Fitting a minibinder to a PqqD family protein

This site on a PqqD family protein from Polaromonas sp. poses a mixed chemical problem. Aromatic and aliphatic side chains lie beside acidic groups and exposed backbone, so a binder must cover greasy surface while giving polar atoms suitable partners. All structures and binding effects described here are computed, and none has been measured.

Target sequence: MQHVSYELASPDVVGEKFQEGMFILSLKSGKYFDVGNRYVALLKAFESGISVQALKQAAEQIETGAGNQITDAVNKLDFFDLLREVPASIFEVNREVCEEIFAAGSTFHIDSHDDLLELIGADPVHAVDPDTGKIIYQTGT

Starting binder, 90 residues: HRRRRRRRRERREERESLWEAFDALERLARRAFVILFAGEDNAEEIEEELEEAIEELRRELENGEFLSKRELMRAAIDILERFLRRYLRR

Predicted starting complex, target first:
């Protein structure tokens, strides 16, 4: 469905901005992320209610194929289960919206760190499926 | 002179960026504490230990122990891991 927007998957995913980007922590996966300012601007556009399709269309007005940068950026965040889909409220935007996103940084940059994963996921015995009796493990997809 | 001034200015800007990253990591750690521990019977003890860990990280940053945001983030992750291991696996 092309009329969706996104937000960080609170409260399981928390983010905090700073001058050069944002730190994101997934409490479900135990992973830390460091994202650049293009991601901060992208997430702010989604928070405003702009649909992913509207951003892709605006990006294509800047340069043929630039919509793929929006798609790839969203797919990376989604791969790490950092996003929740929400209904969009803005379905068309000027190219200047995407120009501001691209100008916020040189690339869509994300680094992931796995140091907390073992600790947060180390107590899977308390999550037993009562129908099967099997241990329920959290998976990234 | 001018090459030396440029390098000093760049180092000052890098330190300022690290302090902003530290502030964000502190806020992130406090939000994680609220989500994970605020309802626990020993929440005050956990909070005091978190405050001590944050203050230790602040002192290390003041002493120039970190050369990059990545190193600072690693140290913050290590604190949270030790902290969570102590309180979630008891």
């Amino acid at each position: 469905m092309q009329h969706v927007s996104y937000e960080l998957a609170s409260p399981d995913v928390v983010g905090e901005k700073f001058q050069e980007g944002m730190f994101i922590l997934s409490l479900k996966s135990g992973k830390y992320f460091d994202v650049g300012n293009r991601y901060v601007a992208l997430l702010k556009a989604f928070e405003s209610g702009i649909s992913v399709q509207a951003l892709k269309q605006a990006a294509e007005q800047i340069e043929t194929g630039a919509g793929n940068q929006i798609t790839d950026a969203v797919n990376k965040l989604d791969f790490f289960d950092l996003l929740r889909e929400v209904p969009a409220s803005i379905f068309e935007v000027n190219r200047e919206v995407c120009e501001e996103i691209f100008a916020a940084g040189s690339t869509f940059h994300i680094d992931s760190h796995d140091d907390l994963l073992e600790l947060i996921g180390a107590d899977p015995v308390h999550a037993v499926d009562p129908d099967t009796g099997k241990i329920i493990y959290q998976t990234g997809t | 002179h001018r090459r030396r001034r440029r390098r000093r200015r760049e180092r000052r800007e890098e330190r300022e960026s690290l302090w902003e990253a530290f502030d964000a990591l502190e806020r992130l750690a406090r939000r994680a504490f609220v989500i994970l521990f605020a309802g626990e019977d020993n929440a005050e003890e956990i909070e005091e230990e978190l405050e001590e860990a944050i203050e230790e990280l602040r002192r290390e940053l003041e002493n120039g122990e970190f050369l990059s945001k990545r190193e600072l983030m690693r140290a913050a992750i290590d604190i949270l891991e030790r902290f969570l291991r102590r309180y979630l696996r008891r």

The binder's first helix lies across the target strands bearing Glu16 and Phe23, while its third helix runs past target Tyr32, Asp34 and His113. Every replacement is made in the binder, and each design is compared with the baseline, the best design up to that point.

1. L36D/R74W gives a predicted loss. Asp36 rests against target Leu27, which Leu36 only grazed, and Trp74 trades a salt bridge to target Asp115 for contact with Ile120. The binder moves, and its Lys69 loses target Phe23 and Asp34. Giving up two salt bridges is a plausible cost, though the replacements cannot be judged separately.

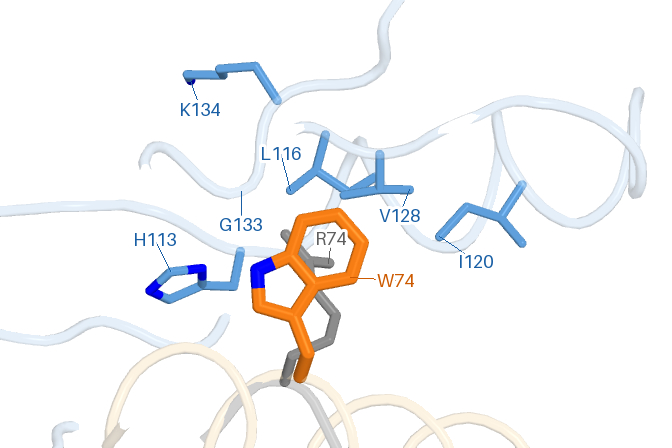
R74W is shown near target Leu116 and Ile120, with the old side chain gray, the new one orange and target residues blue. Each close-up shows one of several predicted models, with close polar atoms joined by dashes; the discussion ignores those that don't recur across predictions.

2. A24V/L36E is much less likely to bind, by the model, and yields no reliable complex. Ala24 in the first helix fits against target Glu16, Phe18 and Phe23, where branched valine may lack room. Glu36 also puts a charge near target Leu27, so either could be responsible.

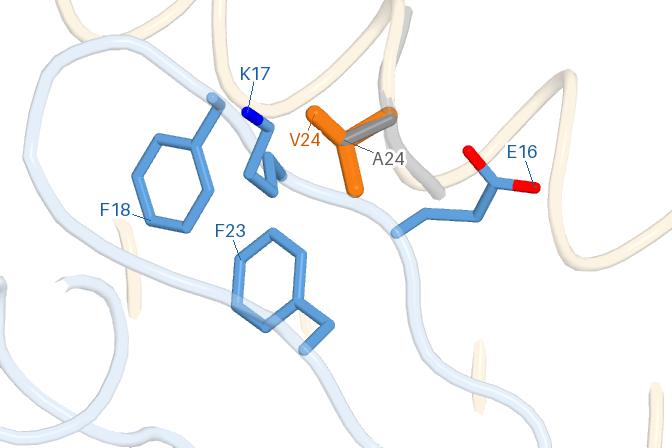
A24V is overlaid on the earlier pose beside target Glu16, Phe18 and Phe23.

3. L28V produces a large predicted loss, with no dependable binding geometry. Leu28 reaches from the first helix to target Val14, Gly15, Glu16, Phe23 and Leu25. Valine is also hydrophobic, but it is shorter and less suited to helices, so it probably cannot fill this space.

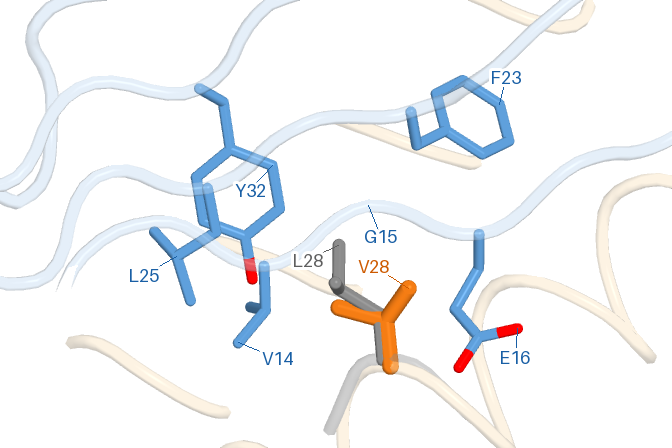
L28V is overlaid on the earlier pose among target Val14, Gly15, Glu16, Phe23 and Leu25.

4. I35L leaves predicted binding about the same, and the baseline stays. Near the end of the first helix, both isomers meet target Pro11 and Leu27, although the binder shifts. This patch appears indifferent to where the side chain branches.

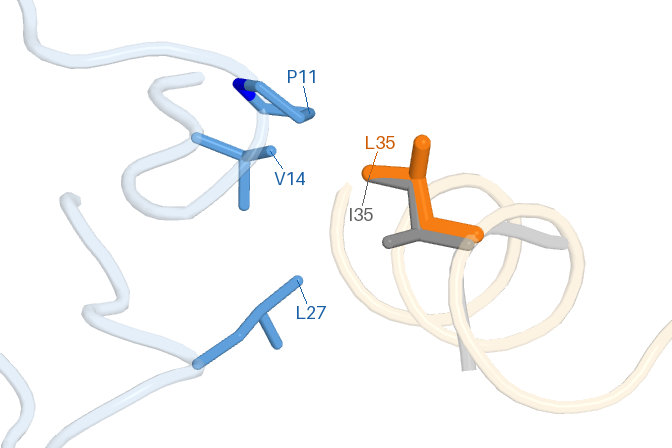
I35L is shown with target Pro11, Val14 and Leu27.

5. A24I/I77M is a far poorer predicted binder, which the model cannot place with confidence. Ile77 in the third helix lay against target Tyr32 and His113. Isoleucine at 24 may crowd the target's two phenylalanines, but this pair does not isolate that effect.

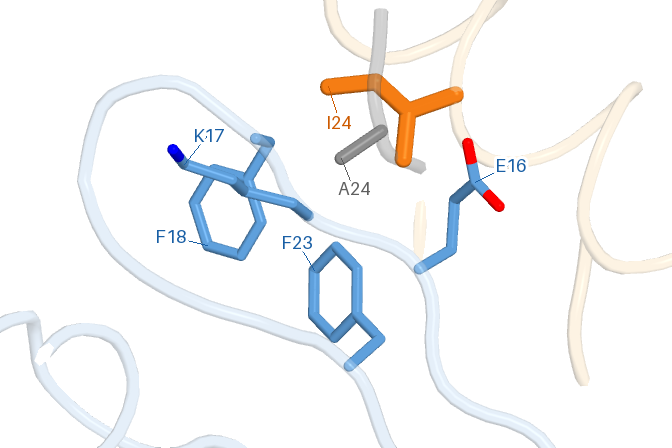
A24I is shown with target Glu16, Lys17, Phe18 and Phe23.

6. D78N makes little predicted difference and is not kept. Asp78 in the third helix has no lasting target partner, and Asn78 only brushes target Leu116. Binder Leu28 loses contact with target Phe23 without an evident penalty. The charge at 78 seems to matter little.

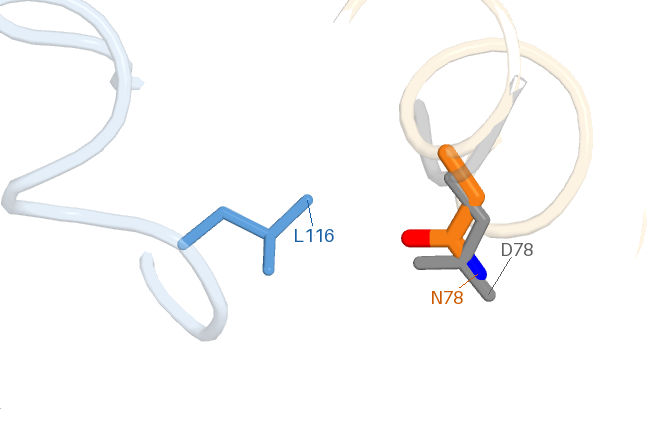
D78N is shown beside target Leu116.

7. A24L/R27A brings a large predicted loss and no trustworthy pose. Alanine cannot reproduce Arg27's salt bridge to target Glu16 or its hydrogen bond to the Lys17 backbone. Position 24 also grows again, and the recurring losses suggest tight space there, although each involves a second replacement.

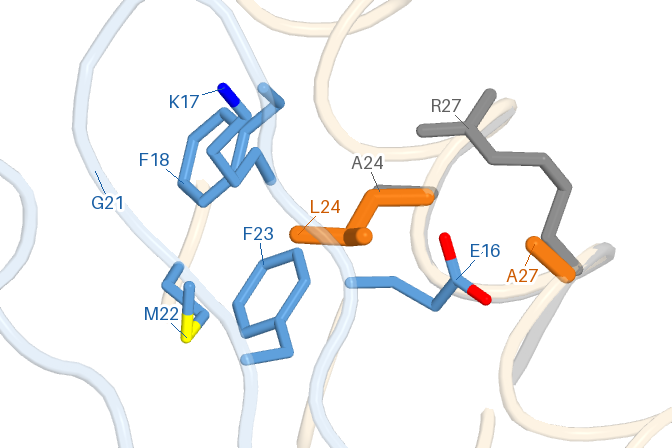
A24L/R27A is overlaid on the earlier pose near target Glu16, Lys17, Phe18 and Phe23.

8. R27H/L80F is less likely to bind, by the model. His27 still touches target Glu16 but makes neither of arginine's polar bonds, as might be expected of a shorter, mostly neutral side chain. Phe80 meets target Tyr32 more fully than Leu80 did, while the binder moves and its Arg31 fits less closely against target Glu16. The added aromatic contact apparently cannot offset these losses.

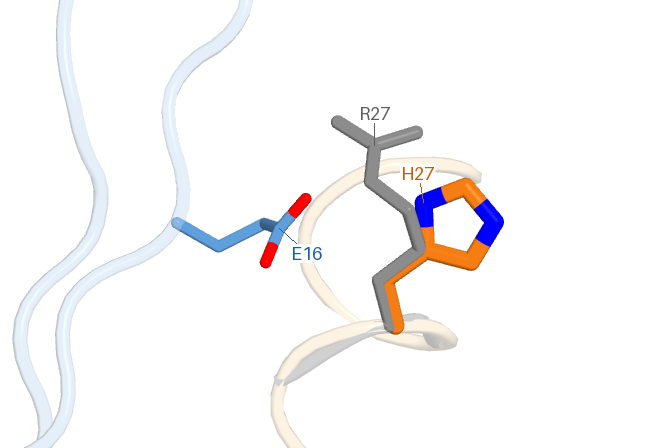
R27H is shown beside target Glu16.

9. With R70L, predicted binding is essentially unchanged, as is the baseline. Arg70 in the third helix forms a salt bridge with target Asp111, whereas Leu70 just skims His113 in an adjusted pose. This particular ion pair seems dispensable, perhaps because water competes for both charges.

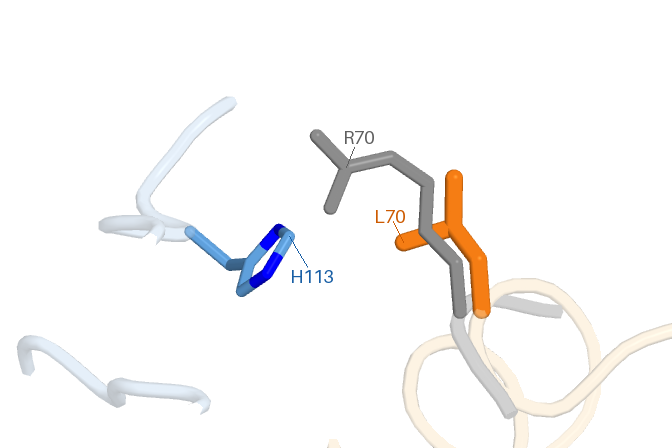
R70L is shown beside target His113.

10. L84M/R85E comes out level in the prediction and is set aside. Late in the third helix, Met84 gains a contact with target Leu27, while Glu85 gives up arginine's contact with target Leu119. The binder shifts and its Leu28 leaves target Phe23. These changes may cancel, or each may be minor.

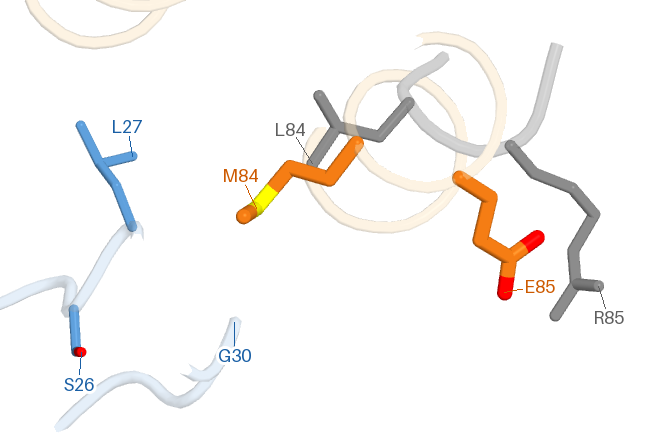
L84M/R85E is shown with target Ser26, Leu27 and Gly30.

11. K69F/E81K is far less likely to bind, by the model, and no convincing arrangement emerges. Lys69 lays its carbon chain against target Phe18 and Phe23 and pairs its charge with Asp34. Phenylalanine can offer only the nonpolar part of that combination. Reversing the charge at 81, next to target Leu116, may also contribute.

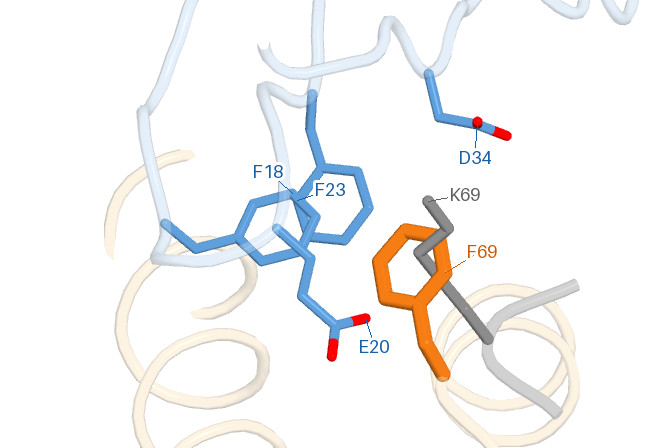
K69F is shown among target Phe18, Glu20, Phe23 and Asp34.

12. M73R/L80V is a poorer predicted binder, and its placement is uncertain. Met73 in the third helix sits among target Phe23, Asp34 and His113. Despite the nearby acid, arginine may be costly to bury there. Val80 also shortens a side chain that lightly touched target Tyr32, so the cause remains shared or unresolved.

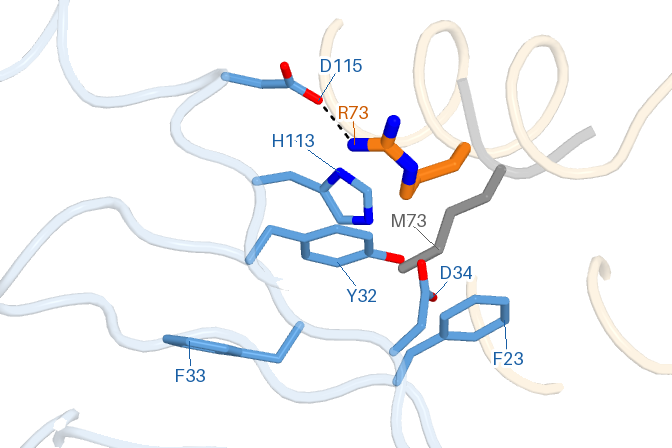
M73R is shown among target Phe23, Tyr32, Asp34 and His113.

13. A21E causes a large predicted loss, leaving no credible complex. Ala21 in the first helix presents a methyl group to target Phe18 and Phe23. Glutamate probably adds too much bulk and forces a charge against rings that cannot replace its surrounding water.

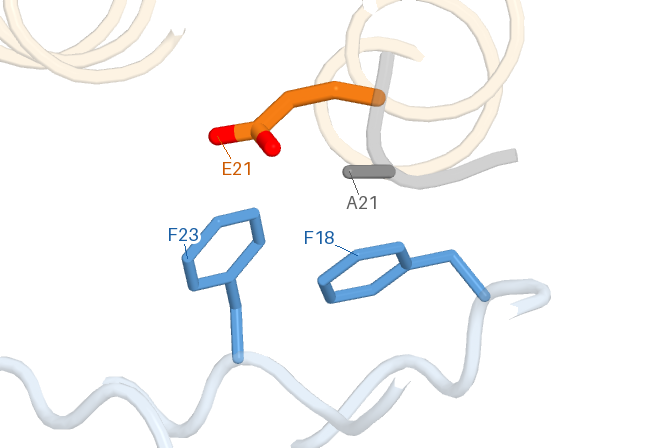
A21E is shown against target Phe18 and Phe23.

14. E20D gives a predicted gain and becomes the baseline. Binder Glu20, in the first helix, only lay against target Gln19. Asp20 keeps that contact, adds one with target Phe18 and forms a hydrogen bond to the Gln19 backbone. Removing one methylene seems to put the carboxylate at a better distance from this loop.

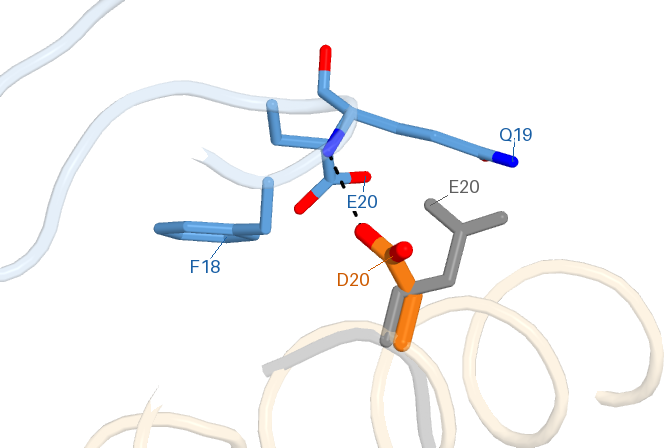
E20D is shown with target Phe18, Gln19 and Glu20.

15. D20L/E60Y is a much poorer predicted binder. In a shifted pose, Leu20 retains target Gln19 but loses Phe18 and the backbone hydrogen bond. Position 60, in the second helix, has no persistent target contact before or after. The missing bond is a likely contributor, though Tyr60 could affect the binder's own fold.

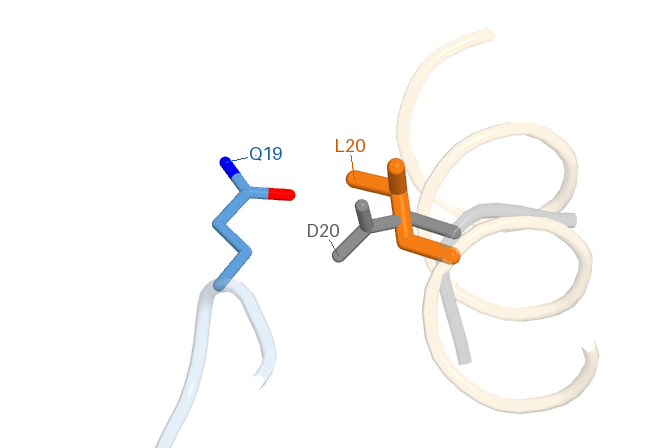
D20L is shown beside target Gln19.

16. R31K/I77M is more likely to bind, by the model, and both replacements join Asp20 in the baseline. Like arginine, Lys31 touches target Val14, hydrogen bonds to the Gly15 backbone and pairs with Glu16. Met77 meets target Tyr32, as isoleucine did. The binder repositions, but these matching contacts do not explain the gain. Methionine's tolerance here does point toward Ile24 as the problem in design 5.

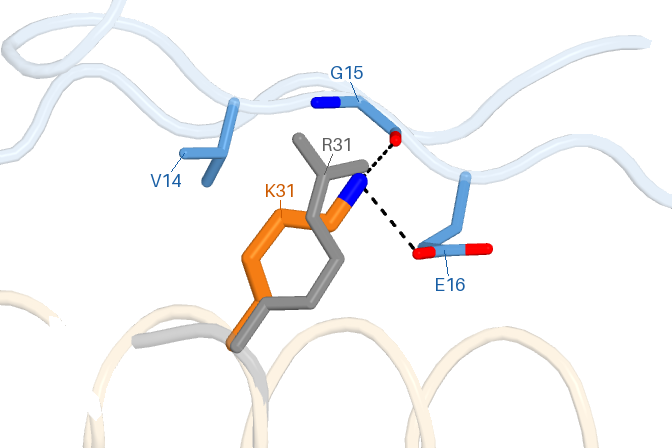
R31K is shown with target Val14, Gly15 and Glu16.

17. E81H/R82Y has no appreciable predicted effect and is not carried forward. Glu81 only skirts target Leu116 and Leu117, whereas His81 lies against Tyr32 and hydrogen bonds to the Gly30 backbone. Position 82 has no stable target partner either way. As the binder moves, its Leu36 leaves target Leu27 and its Arg70 loses a hydrogen bond to target His113, possibly offsetting the new contacts.

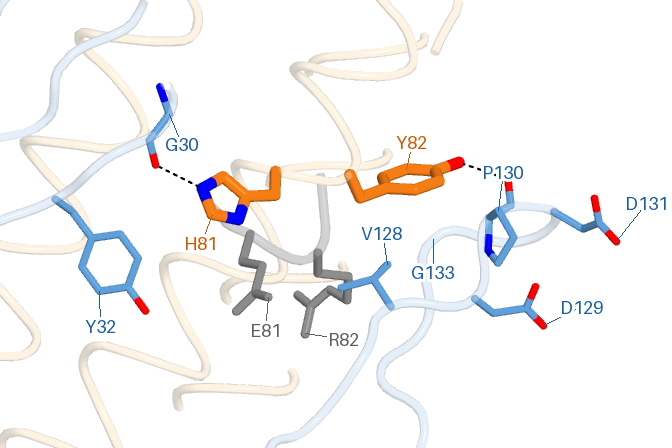
E81H/R82Y is shown with target Gly30, Tyr32, Val128 and Pro130.

18. D78R/L84Y is a better predicted binder and becomes the baseline. Arg78 only grazes target Leu116, as aspartate did, and Tyr84 makes a faint new contact with target Ala122. With the binder repositioned, its Arg74 regains the salt bridge to target Asp115. The benefit may therefore be indirect, and neither replacement can take sole credit.

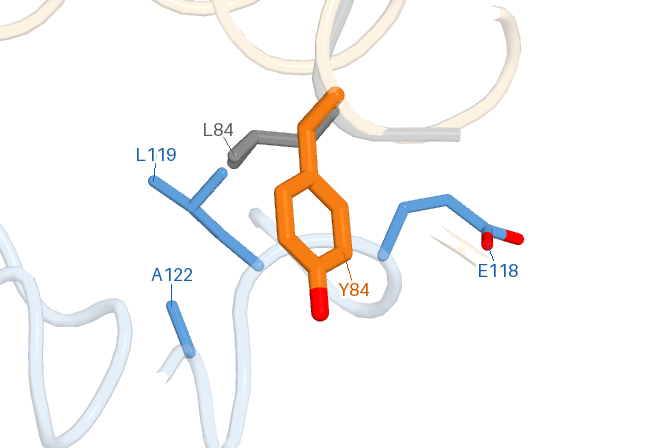
L84Y is shown near target Glu118, Leu119 and Ala122.

The best design overall carries E20D/R31K/I77M/D78R/L84Y. It is a far better predicted binder than the start, and its interface is modelled with confidence.

Final binder: HRRRRRRRRERREERESLWDAFDALERLARKAFVILFAGEDNAEEIEEELEEAIEELRRELENGEFLSKRELMRAAMRILERFYRRYLRR

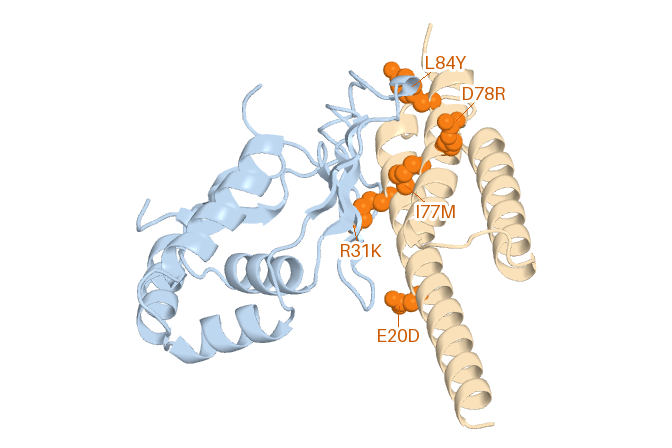
The final complex shows the target in pale blue, the binder in pale orange and side chains that differ from the start as orange spheres.

The predictions favor a close nonpolar fit around target Phe18 and Phe23, with small alanines at binder positions 21 and 24 and a full-length leucine at 28. Methionines at 73 and 77 extend this cover over target Tyr32. Around that core, they favor polar side chains of the right reach: binder Asp20 for the target Gln19 backbone, Arg27 and Lys31 for target Glu16 and nearby backbone, Lys69 for target Asp34, and Arg74 for target Asp115. Binder positions 35, 70, 78 and 84 appear more forgiving.

The clearest changes to avoid, by the model, are glutamate at 21 and a shorter side chain at 28. Paired replacements also argue, less directly, against enlarging 24, burying a charge at 73, or removing the polar bonds at 20, 27, 69 and 74.